The target was the acyl-CoA thioesterase FadM from Gammaproteobacteria.

Target sequence: MNLWFRLLFLLLSSPFRAKLTAPLAVSRLSFRVLPNDIDSNLHMTNGRYWTIFDLGRLDLVFRMGLGRVAWRSKWAPIVSGGSIQFRRELKPFQRFVLETRLAGWVGTRIIMEQRVLIGDEEKVATRALLITGIYDRRHRRFVSTDQMMEAIGAPIVPSPELSTAAQALLAAEVAMKED

Starting binder, a 72-residue minibinder: MFNPYSGSLFTKEDIKAALKKYGEEGVREKIEEFFKKARELEEKYGENNEEADVYKAVAYSLQPRLEEVLNQ

Every structure and binding effect described here was predicted by computation, not measured in a laboratory.

The first variant carried E13Q and Y22T, both in the binder's first helix. E13 only grazed target A18, while Y22 rested against target F16. With these mutations, predicted affinity fell. Neither new residue kept a steady contact, and threonine was probably too short to reach F16. The starting design remained the parent sequence, meaning the best so far and the basis for the next variant.

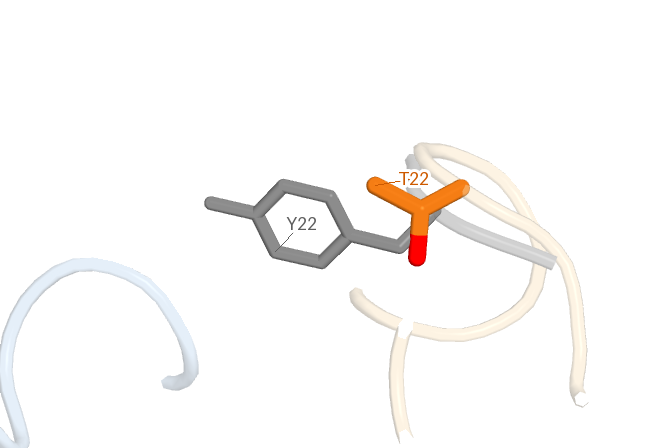
Y22T, with the old binder laid onto the new pose and no target residue near enough to draw; close-ups show old side chains in gray, new ones in orange and target residues in blue. Here and below, any dashes link polar atoms that lie close in one sampled model; the text counts only contacts that most of the models share.

Next came F2L, in the binder's opening loop, and V58I, in its third helix. F2 touched target L34, and V58 sat against target F9, L12 and S13. In the prediction, this variant performed worse than the parent sequence. I58 kept the same partners, but L2 moved to target F31, D37, I52 and F96, with a backbone hydrogen bond to D37. Binder Y5, L9 and K21 each lost a contact, so the rearrangement may have cost more than it gained.

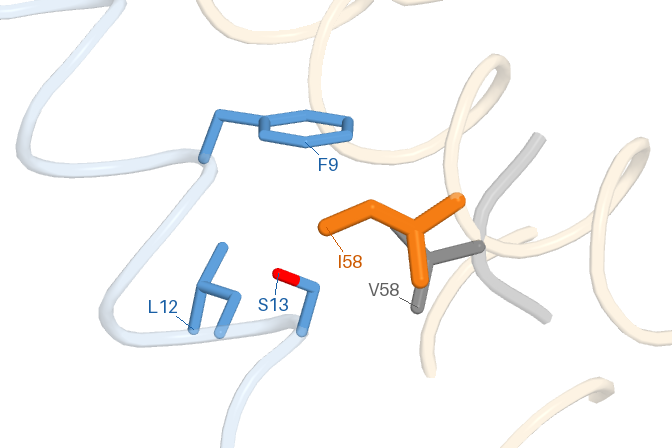
V58I with target F9, L12 and S13.

Then F10T was paired with Y22W. Binder F10, in the opening loop, nestled against target S13, F16 and R17, and Y22 also met F16. The expected effect on affinity was detrimental. The variant could not be placed on the target with confidence. Losing the F10 ring was a plausible cause, though the bulkier tryptophan could have contributed.

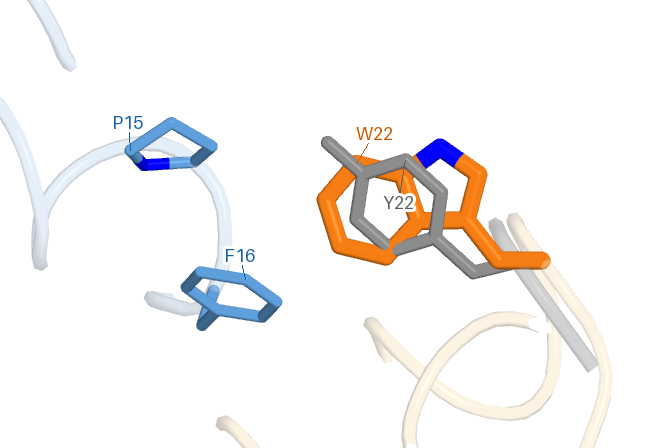
Y22W, laid onto the earlier design's pose, with target P15 and F16.

K30P and V54M changed the second and third helices. K30 leaned on target F16, and V54 fitted against target F5, L8 and F9. For this binder, the pair was predicted to hinder binding severely. No reliable pose emerged. Proline lacks the backbone NH that a helix needs, and methionine may have crowded a spot that suited valine.

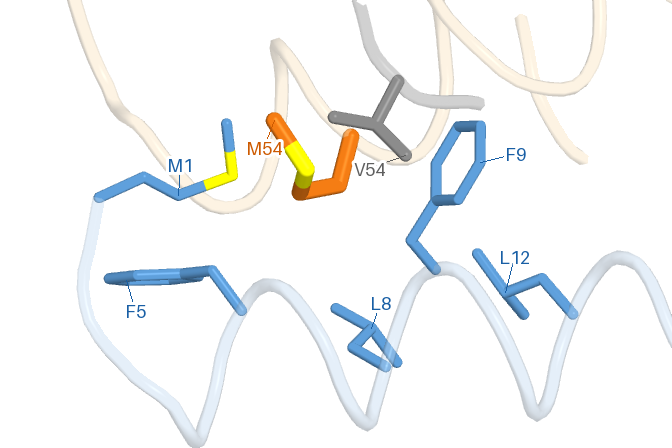
V54M with target M1, F5, L8, F9 and L12.

Position 54 changed again in V54T, alongside N3I. Loop residue N3 barely reached target F9, whereas V54 lay on that hydrophobic patch of F5, L8 and F9. Compared with the parent sequence, the pair was predicted to reduce affinity. I3 found no steady partner, and T54 kept L8 and F9 but lost F5. Threonine has nearly valine's shape, so its hydroxyl may simply have suited these oily surroundings poorly.

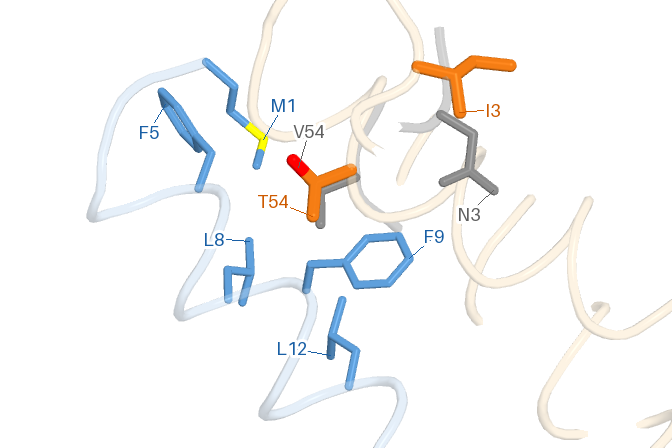
V54T and N3I with target M1, F5, L8, F9 and L12.

Back in the first helix, E13Y came with D14G. E13 hardly touched the target, but D14 packed against target R17, formed a salt bridge with it and hydrogen-bonded to the backbone of target A18. With these changes, modelled affinity fell sharply. No dependable binding mode remained. Glycine removes the carboxylate and tends to loosen helices, making it the likelier culprit, although it was never tested alone.

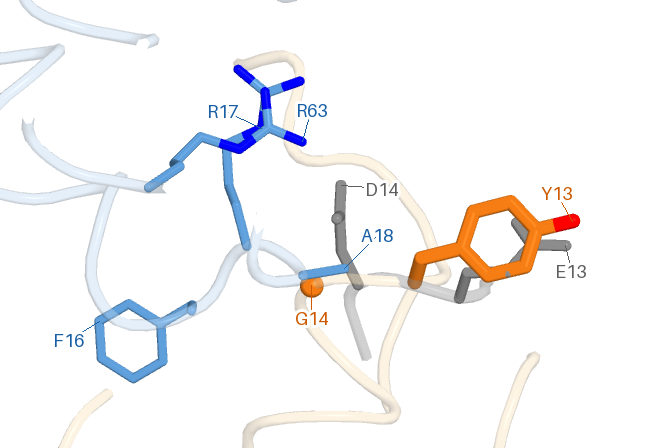
D14G and E13Y, laid onto the earlier design's pose, with target F16, R17, A18 and R63.

F2N and F10T replaced both phenylalanines of the opening loop, one touching target L34 and the other target S13, F16 and R17. This variant was computed to perform far worse than the parent sequence. Its placement was uncertain, as with the earlier F10T variant. Small polar side chains presumably could not cover the surface those rings had buried.

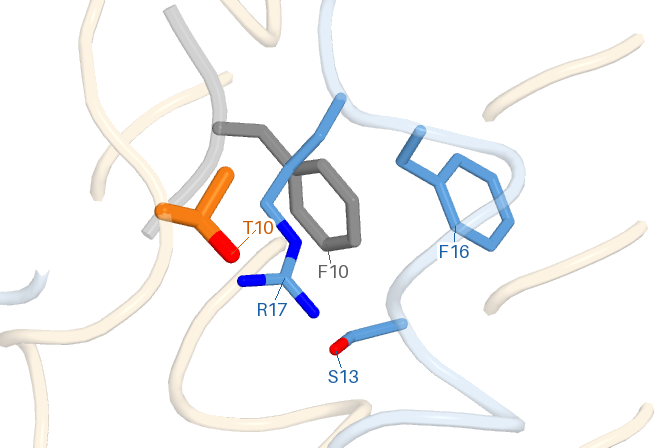
F10T with target S13, F16 and R17.

I15M and A18L both lay in the binder's first helix, where I15 brushed target F16 and A18 packed against it. The predicted effect on affinity was unfavorable. L18 still met F16, but M15 had no steady contact. Binder K21 lost its hydrogen bond to target P15, Y22 left target F16, and E51 left target L8. The larger leucine may have pushed the helix away.

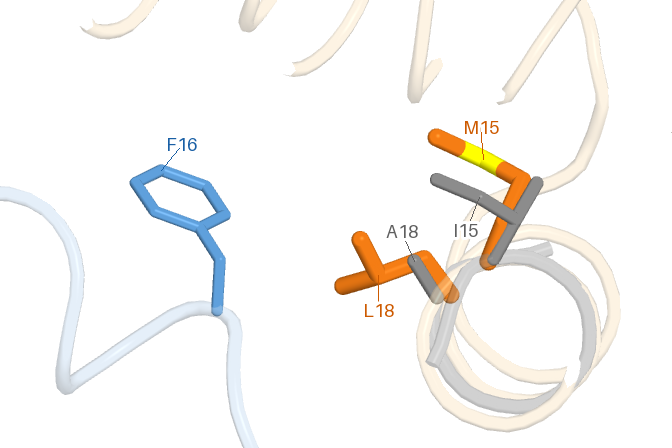
A18L and I15M, with the old binder laid onto the new pose, beside target F16.

F10Y and I15V were chemically modest: a hydroxyl added to the ring lying on target S13, F16 and R17, and a carbon trimmed from a residue skimming F16. For this binder, they were expected to hinder binding greatly. There was no trustworthy pose to inspect. Perhaps the F10 site had no room for a hydroxyl, or I15 helped support the binder's own fold.

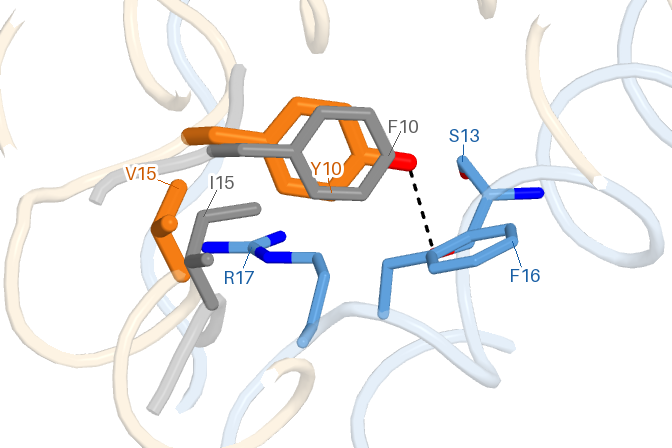
F10Y and I15V with target S13, F16 and R17.

F2L returned with Y22I, replacing the aromatic residues that touched target L34 and F16, respectively. Relative to the parent sequence, these mutations were predicted to lower affinity. L2 made no lasting contact, and I22 only grazed F16. Like threonine, isoleucine branches close to the backbone and probably lacked the reach and flat face of a ring.

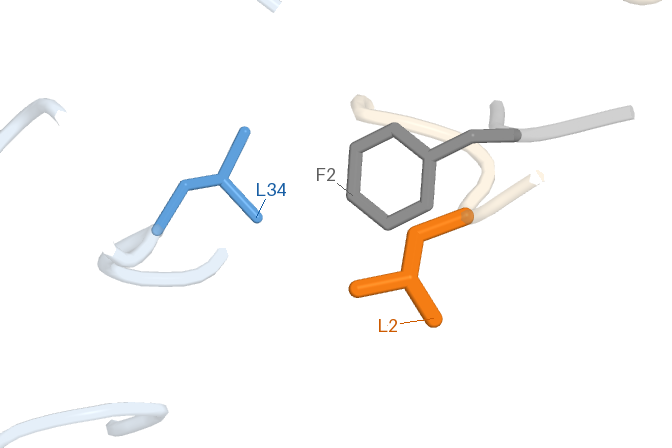
F2L with target L34.

E13Q was then combined with K21L. Binder E13 lay at the fringe of target A18, and K21 hydrogen-bonded to the backbone of target P15. Through these mutations, computed affinity declined. Q13 stayed marginal, and L21, whose side chain cannot donate a hydrogen bond, lost steady contact. Binder Y22 took over bonding to P15 and V54 picked up target M1, but apparently neither made up for the lysine.

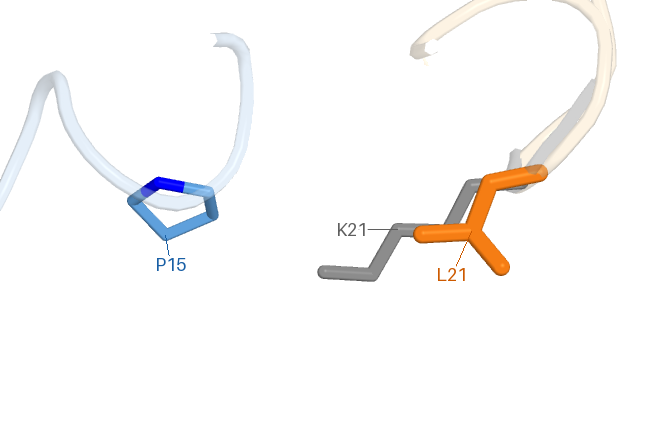
K21L with target P15.

Another variant joined F2L to Y22F, again changing the residues on target L34 and F16. Against the target, it was predicted to perform better than the parent sequence. L2 held on to L34, and F22 packed against both P15 and F16. This variant differed from the F2L and Y22I one only at position 22, so here phenylalanine was favored over isoleucine, probably because its ring covered both nonpolar residues. Whether F2L itself helped remained unclear. Both mutations were carried into the new parent sequence.

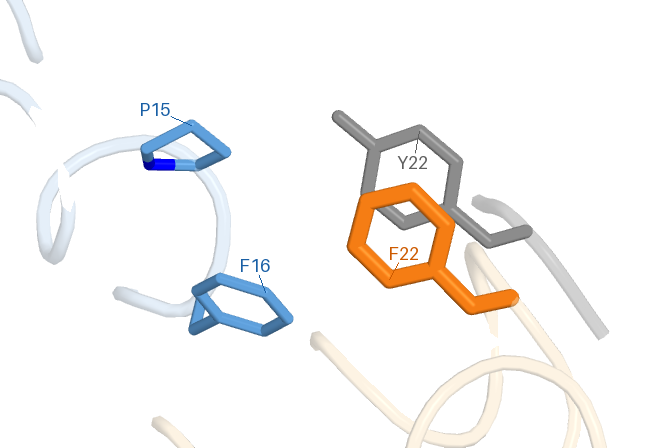
Y22F with target P15 and F16.

On that background came P4K and F10V. Binder P4 now lay against target F5, R6 and L34, with a backbone-to-backbone hydrogen bond to target R32, while F10 still met S13, F16 and R17. The modelled effect on affinity was strongly detrimental. The binder had no convincing placement. Valine probably underfilled the F10 site, and lysine may have relaxed the loop while bringing positive charge near target arginines.

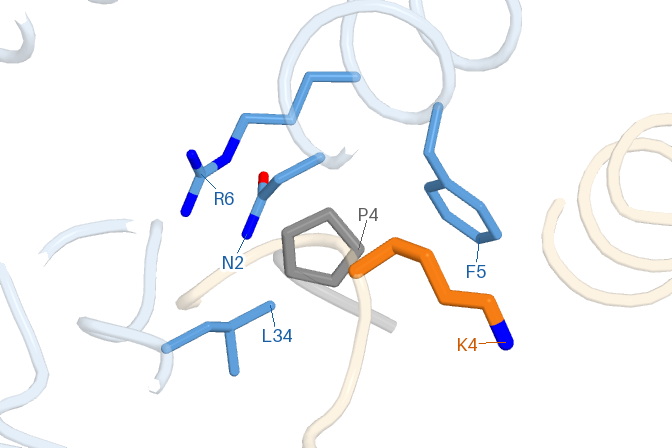
P4K, laid onto the earlier design's pose, with target N2, F5, R6 and L34.

P4E altered the same proline, with its contacts to target F5, R6, R32 and L34, while E50D shortened a third-helix residue touching target W4. For this binder, the combination hindered predicted binding. E4 traded the proline's contacts for a salt bridge with target R48, D50 shifted to target F5, and binder L2 let go of L34. The new charge pair seemingly did not repay the loop's lost packing.

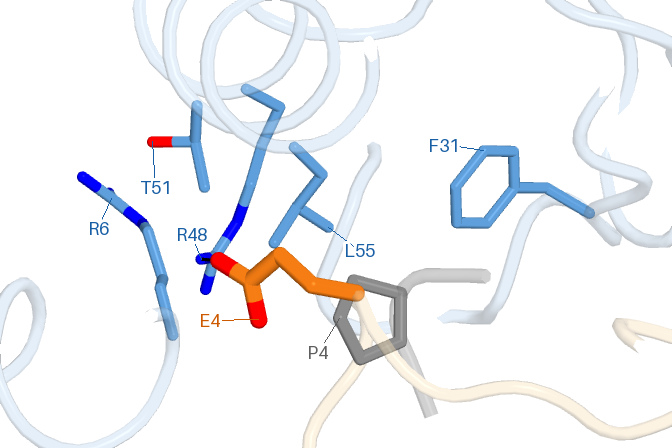
P4E, with the old binder laid onto the new pose, beside target R6, F31, R48, T51 and L55.

F10M was tried with Y55P. F10 covered target S13, F16 and R17, and Y55, in the third helix, rested on target L12. Compared with the parent sequence, these mutations were expected to reduce affinity drastically. Again the pose was unresolved. A mid-helix proline could explain that by itself, so this said little about methionine as a stand-in for the ring.

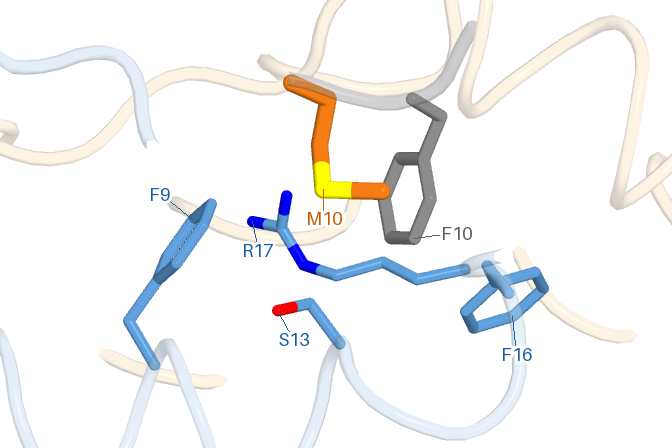
F10M with target F9, S13, F16 and R17.

S6D and R65K changed the opening loop and the third helix. Binder S6 made a backbone-to-backbone hydrogen bond with target S30 and packed against F31 and R32, while R65 had no steady target contact. With this pair, predicted affinity rose. D6 lay against target S30 and R95, without the earlier hydrogen bond, and K65 still had no steady partner. An acid near target arginines may have been favorable, but no salt bridge appeared for D6, and the contacts did not clearly explain the gain. Both mutations were kept.

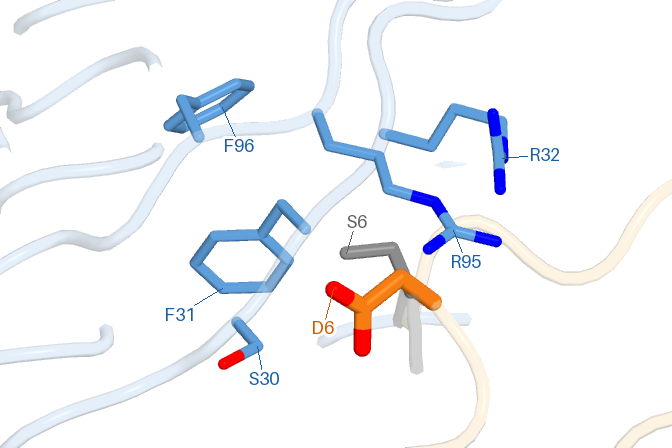
S6D with target S30, F31, R32, R95 and F96.

That variant was the best overall. Carrying F2L, S6D, Y22F and R65K, it was predicted to bind far better than the starting design, with a confidently modelled interface.

Final binder: MLNPYDGSLFTKEDIKAALKKFGEEGVREKIEEFFKKARELEEKYGENNEEADVYKAVAYSLQPKLEEVLNQ

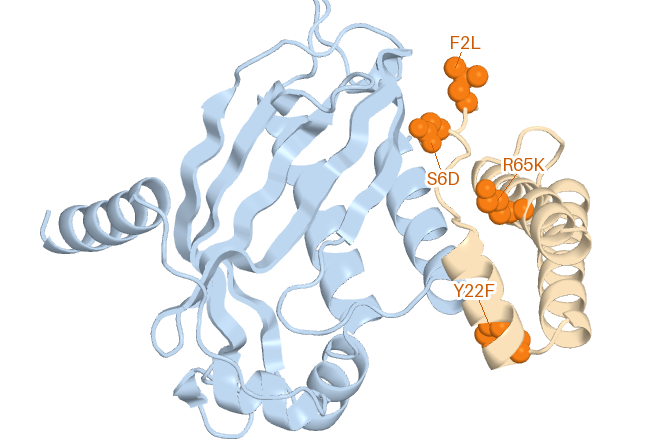
The final complex, with the target in pale blue, the binder in pale orange and the side chains that differ from the start as orange spheres.

So what did this target want? The predictions favored hydrophobic cover for its helical residues F5, L8, F9, L12 and F16. Around target F16, that meant phenylalanine at binder positions 10 and 22 and a small alanine at 18, supported by K30, F34 and L62. Every variant replacing F10 lost a reliable pose, though each carried a second mutation. Over target F5 to L12, the compact valines at binder 54 and 58 were preferred, with Y55 alongside.

At the edges, the predictions favored binder D14, which finally formed salt bridges with target R17 and R63, and K21, which bonded to the backbone of target P15. In the opening loop, they favored keeping P4 and accommodated leucine at 2 against target L34 and aspartate at 6 beside target R95. With the caution that mutations always came in pairs, they argued against proline or glycine in the helices, short branched side chains at 10 or 22, extra bulk at 18, polarity at 54 and charge at 4.